Interviewer: What surface does this minibinder cover?

Designer: A largely helical face of an ESAT-6-like protein from Nocardiaceae, where leucine, isoleucine, methionine and alanine lie among charged residues. The binder rests its second and third helices there. Every structure and binding effect we discuss is computed, not measured.

Interviewer: The target sequence is: MASYRVDTDQILALVAKARLIGQQIEQRIADVEHEVADLHIEWQGSAAEAHRAKHDTWQREMQDMKSALADLETAARAARARYLANVEHNKGMWP

The starting binder is: MSEALRRIAAKFRAVKETGDLSALTDVIREVTRELDDGGDDPDEVFEFLKDALDFLYEYQVNNS

Structure prediction before any mutation:
Amino acid sequence: MASYRVDTDQILALVAKARLIGQQIEQRIADVEHEVADLHIEWQGSAAEAHRAKHDTWQREMQDMKSALADLETAARAARARYLANVEHNKGMWP
Amino acid sequence: MSEALRRIAAKFRAVKETGDLSALTDVIREVTRELDDGGDDPDEVFEFLKDALDFLYEYQVNNS
């Protein structure tokens, strides 16, 4: 059996932190989208194309991180459910 | 520590030196896979995840 230091409440705290970071990433994407939209009309030519490419790369990286955090939340909740099921089983036999 | 988690830990150490968020995304995905597979010591996996998320949180704060 692994160390008893695994605490299902600590797993919930990890999930909450991943969710908070994901929300912060979403807000930052939205903020940058507004800034790009404001500048978009005034930028023409190769400079605008380079800025758009840099923005697209950045946005893709941020969406990818947000997706990875969402997957982490799902896996951590599943792991917590498994640990809780093991605790209930052990209580049914003896402490 | 499993060979898989050892390899992931080496990648995370490199990310801490470079600040490469794309590589950090890969680290998070690989550790998430280890949670699903259940082959590693859960305490080690969750401690690693906590460290990775603390790093990401601090990076977002310092580079916002």

Each trial builds on the best design so far. Does L49->Y, in the binder's third helix, leave binding unchanged?

Designer: Yes, predicted binding is about the same, so L49 stays. Tyrosine meets the same target residues as leucine, L14 and L72, and its ring brings no evident advantage.

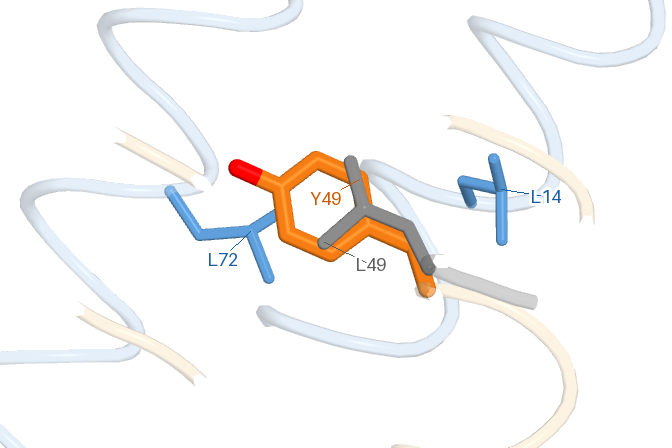
L49->Y, with the old side chain gray, the new one orange, and target L14 and L72 blue. Each close-up shows one of several predicted models, with close polar atoms joined by dashes; a bond that most other predictions lack is treated as absent in the text.

Interviewer: Are D43->S, F46->R and D54->V together likely to strengthen binding?

Designer: No, they probably weaken it greatly, and the binder cannot be placed reliably. Originally, D43 hydrogen-bonds to the backbone of target V6, F46 lies against target I11, L14 and Y83, and D54 forms a salt bridge with target K17. Burying a charge or losing that bridge could each hurt.

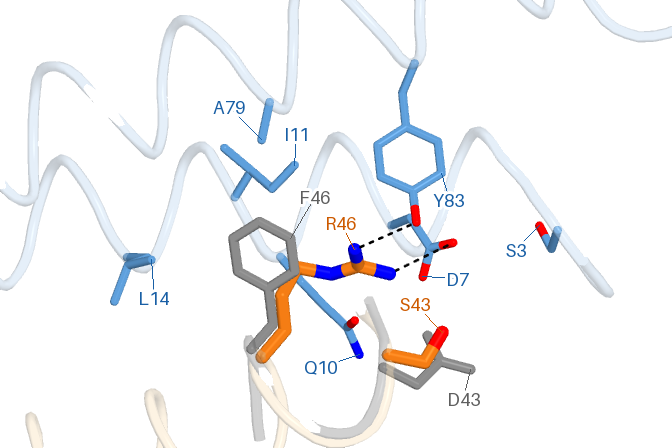
F46->R and D43->S near target D7, I11, L14 and Y83.

Interviewer: Is R29->A, in the second helix, harmful or helpful?

Designer: Harmful, by the prediction. Arginine hydrogen-bonds to the backbone of target D64 and leans on target A68. Alanine keeps no consistent contact, presumably because it lacks both the reach and the side-chain donors.

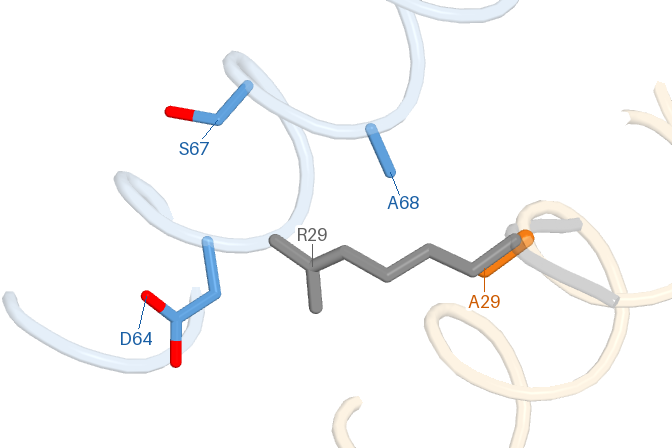
R29->A beside target D64, S67 and A68.

Interviewer: Do T25->F, R29->H and L53->M leave binding unchanged?

Designer: No, predicted binding falls sharply, with no dependable bound arrangement. Besides replacing that arginine, they disturb T25, against target D64 and M65, and L53, nestled among target K17, A18, I21 and L72. The new shapes may fit poorly, but their effects can't be separated.

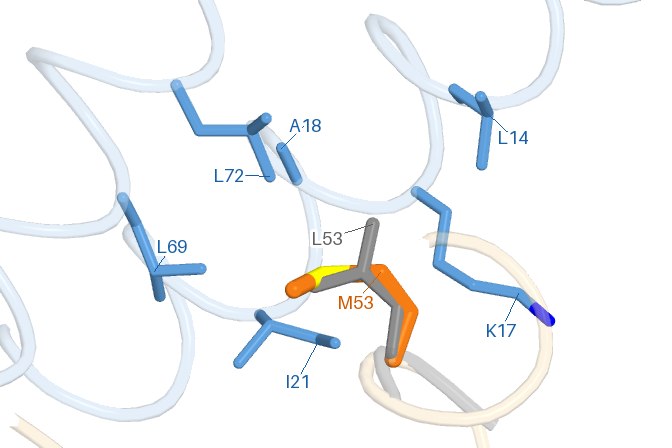
L53->M among target L14, K17, A18, I21, L69 and L72.

Interviewer: Is D54->I alone likely to strengthen binding?

Designer: No, it is expected to weaken it severely, and the binder's placement becomes uncertain. Isoleucine cannot replace the salt bridge from this third-helix aspartate to target K17, which suggests that the charge pair helps position the binder.

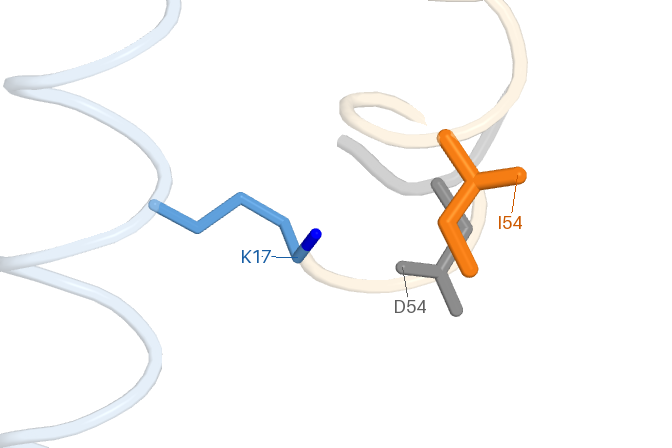
D54->I opposite target K17.

Interviewer: Is F46->V harmful or helpful?

Designer: Helpful, apparently: predicted binding improves, and this becomes the best design so far. Valine trades the ring's contacts with target I11, L14 and Y83 for one with target Q10. Binder I28 loses target A68, while binder D43 leaves target V6 and approaches the similarly charged D7. These contacts don't explain the gain.

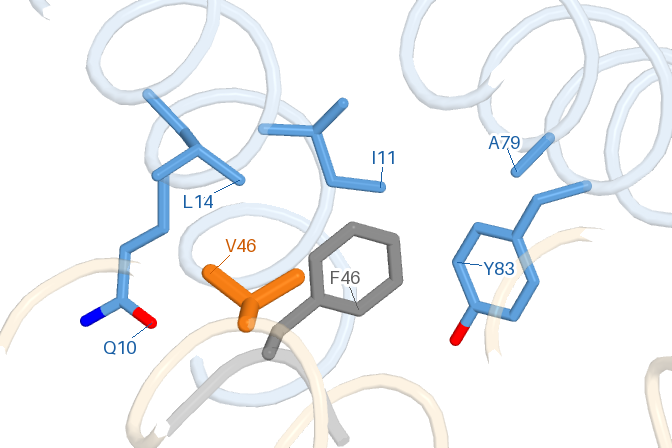
F46->V with target Q10, I11, L14, A79 and Y83.

Interviewer: With V46 carried forward, does Y57->T leave binding unchanged?

Designer: Yes, essentially unchanged in the model, and Y57 stays. The tyrosine, late in the third helix, rests on target I21, whereas threonine only grazes target K17 and I21. The ring seems to contribute little.

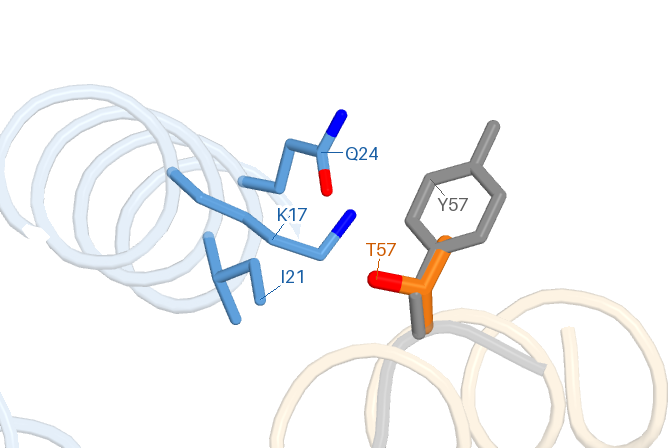
Y57->T near target K17, I21 and Q24.

Interviewer: Are I28->W, D43->R and D54->Q likely to strengthen binding?

Designer: No, the prediction is far weaker, with no trustworthy placement. Tryptophan may crowd the spot where I28 meets target M65. Arginine at 43 might suit nearby target D7, but glutamine at 54 gives up the salt bridge to target K17. No single mutation can take the blame.

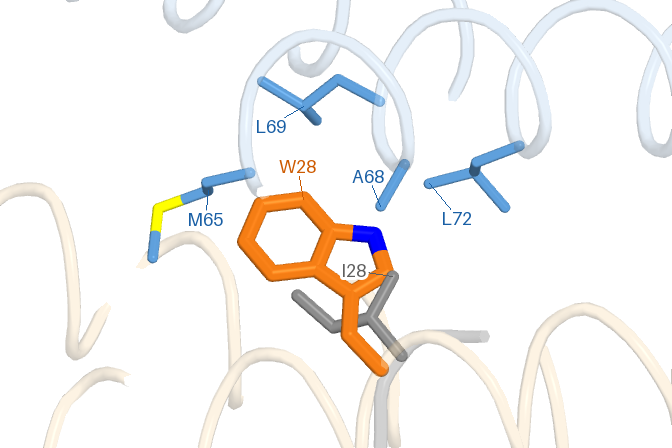
I28->W beside target M65, A68, L69 and L72.

Interviewer: Is K50->R harmful or helpful?

Designer: Neither, apparently: computed binding hardly moves, so K50 remains. Both side chains are positive, and both merely brush target L14 from the third helix.

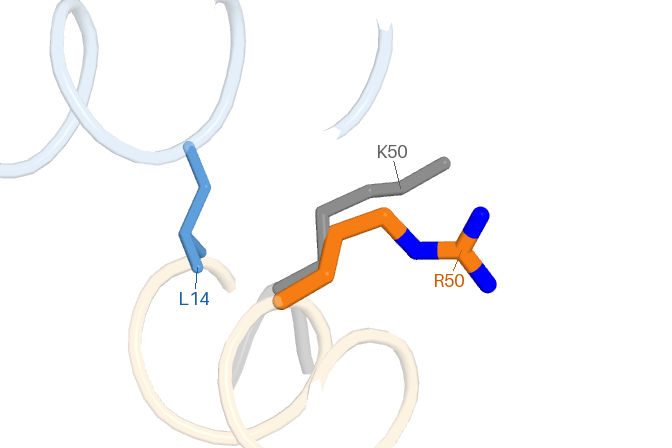
K50->R next to target L14.

Interviewer: Do T32->N, D54->Q and Q60->Y leave binding unchanged?

Designer: No, modelled binding goes down, and the binder shifts. Position 32 exchanges packing on target L72 for hydrogen bonds to the target backbone at D71 and A75. Position 60 swaps a backbone hydrogen bond with target R28 for packing on target Q24, I25, M62 and M65. However, the bridge to target K17 disappears, and binder T25 and R29 let go of target D64. The new contacts seem not to repay those losses.

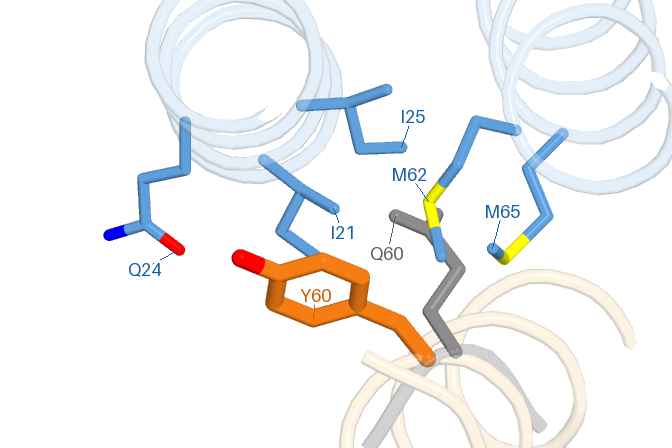
Q60->Y with target Q24, I25, M62 and M65, the old binder overlaid on the new pose.

Interviewer: Are L21->F, G39->E and Q60->L likely to strengthen binding?

Designer: Yes, stronger binding is predicted, and all three join V46 in the best design so far. In the second helix, binder L21 touches only target M65, while phenylalanine also reaches target E61 and M62. In the third, L60 settles on target I25, replacing the backbone hydrogen bond with target R28. Loop position 39 makes no lasting contact either way. Broader nonpolar coverage is a plausible cause, though no mutation is isolated.

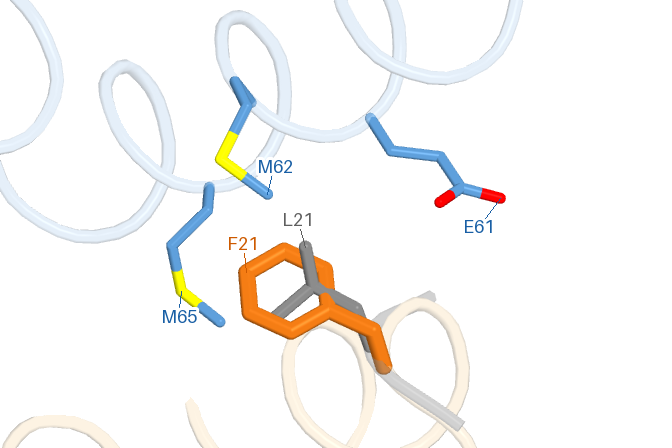
L21->F against target E61, M62 and M65.

Interviewer: Are F21->L, L49->F and Y57->F harmful or helpful?

Designer: Harmful, the model suggests. Leucine at 21 keeps target M62 but loses E61 and M65. F49 retains target L14 and L72, and F57 retains target I21 while adding Q24. Reduced coverage at 21 may be responsible, but the other mutations could contribute.

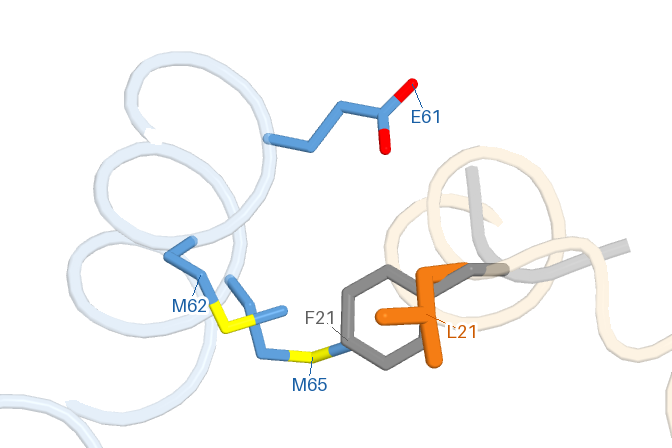
F21->L beside target E61, M62 and M65.

Interviewer: Do F21->M, L24->I and D36->N, all in the second helix, leave binding unchanged?

Designer: No, predicted binding drops steeply, and the binder moves. Beforehand, F21 and L24 both press on target M65, and D36 skims target A75 and R82. None of the replacements holds a contact, and binder T25 and I28 also lose target M65. That patch may need the right shape as well as nonpolar chemistry.

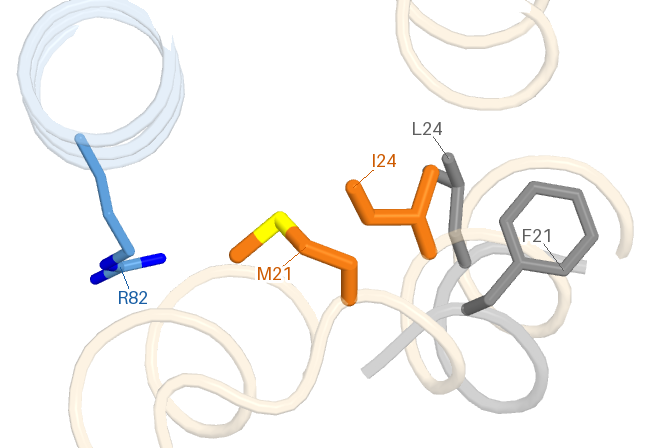
F21->M and L24->I with target R82, the old binder overlaid on the new pose.

Interviewer: Are F21->I, D43->N and L60->I likely to strengthen binding?

Designer: No, they are predicted to be roughly neutral and aren't kept. Isoleucine at binder position 21 still covers target E61, M62 and M65, so a ring seems unnecessary. I60 still meets target I25. N43 hydrogen-bonds to the target backbone at R5 and D7, where aspartate only grazes D7, without a net gain.

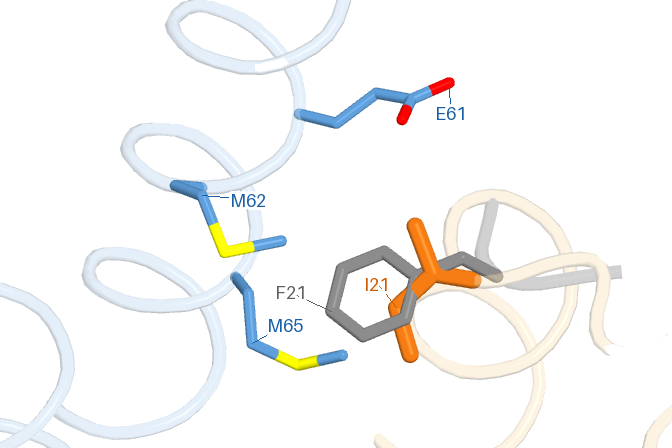
F21->I against target E61, M62 and M65.

Interviewer: Are F21->D, R29->D and L35->Q harmful or helpful?

Designer: Very harmful in the prediction, and the binder sits differently. D21 leaves the target's methionines and just brushes its Y4. D29 loses arginine's hydrogen bond and salt bridge with target D64, which it might repel. Q35 loses leucine's packing on target A75, A76 and A79 and the backbone hydrogen bond with target R82. Polar groups probably suit those nonpolar patches poorly.

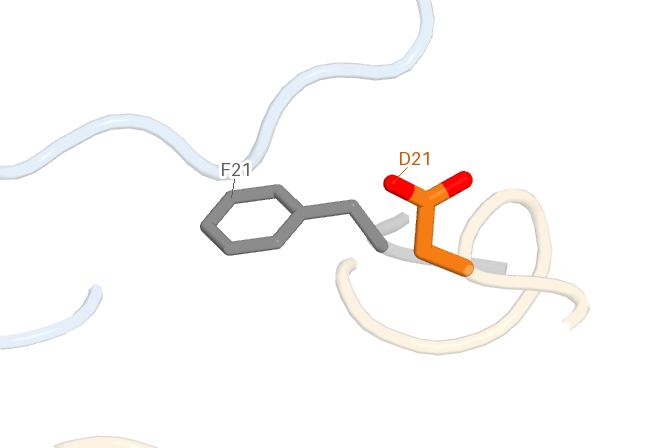
F21->D, with the old binder overlaid on the new pose and no target residue close enough to draw.

Interviewer: Does the binder mutation V61->E leave binding unchanged?

Designer: Yes, expected binding is much the same, so V61 stays. Valine has no regular partner, and glutamate only glances off target R28, perhaps too lightly for the opposite charges to matter. Binder L60 also gains a backbone hydrogen bond with that arginine.

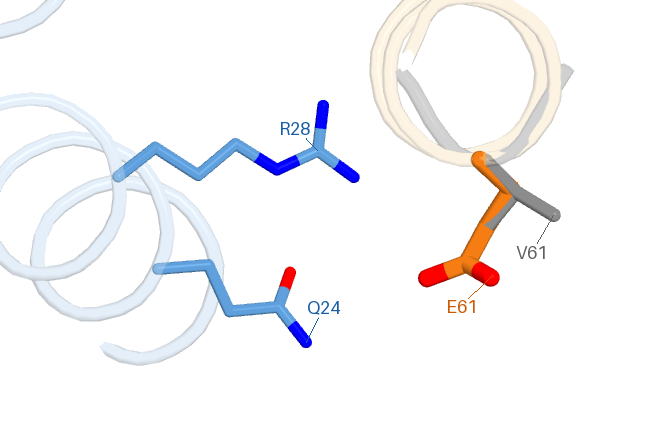
V61->E near target Q24 and R28.

Interviewer: Are F21->L, R29->M and L56->K likely to strengthen binding?

Designer: No, computed binding is far weaker, and no convincing complex emerges. L56 normally sits among target I21, M65 and L69, where lysine's charge would probably be costly to bury. Methionine cannot reproduce arginine's polar links to target D64, and leucine may cover less than F21. Any of these could contribute.

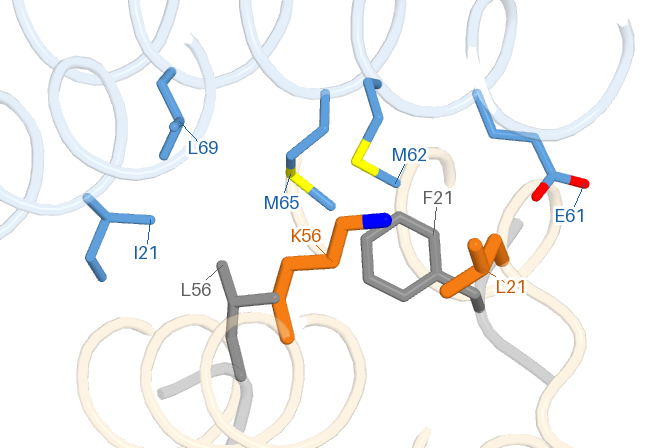
L56->K and F21->L with target I21, E61, M62, M65 and L69.

Interviewer: Which design comes out best overall?

Designer: The one carrying L21->F, G39->E, F46->V and Q60->L. It is predicted to bind far better than the start, with a confidently modelled interface. Its sequence is: MSEALRRIAAKFRAVKETGDFSALTDVIREVTRELDDGEDDPDEVVEFLKDALDFLYEYLVNNS

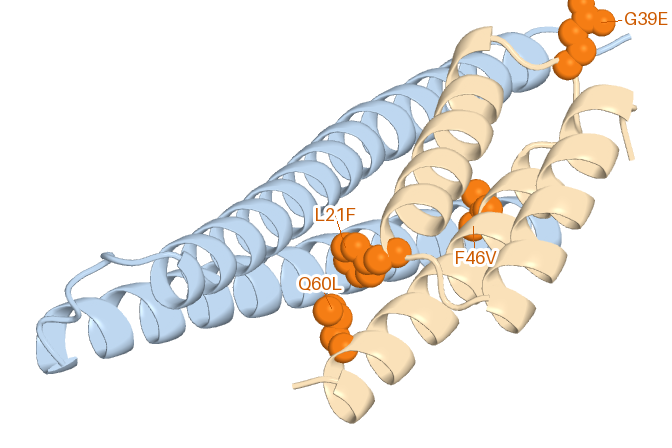
The final complex, target pale blue and binder pale orange, with side chains that differ from the start as orange spheres.

Interviewer: So what does this target want from a binder?

Designer: The predictions favor two helices presenting well-fitted nonpolar side chains. On the second helix, F21, L24, T25 and I28 gather around target M65, with isoleucine apparently also acceptable at 21. T32 meets target L72, and L35 covers the target's alanines. On the third, L49, L53, L56 and L60 follow the target's strip from L14 to I25, and valine is preferred to phenylalanine at 46.

They also favor two charged anchors, each supported by a single mutation: aspartate at 54 facing target K17, and arginine at 29 facing target D64. Binder positions 49, 50, 57 and 61 each tolerate a substitution without benefit. The predictions argue against removing either anchor and, less certainly because the mutations come in groups, against charges at 21, 46 or 56 and bulky rings at 25 or 28.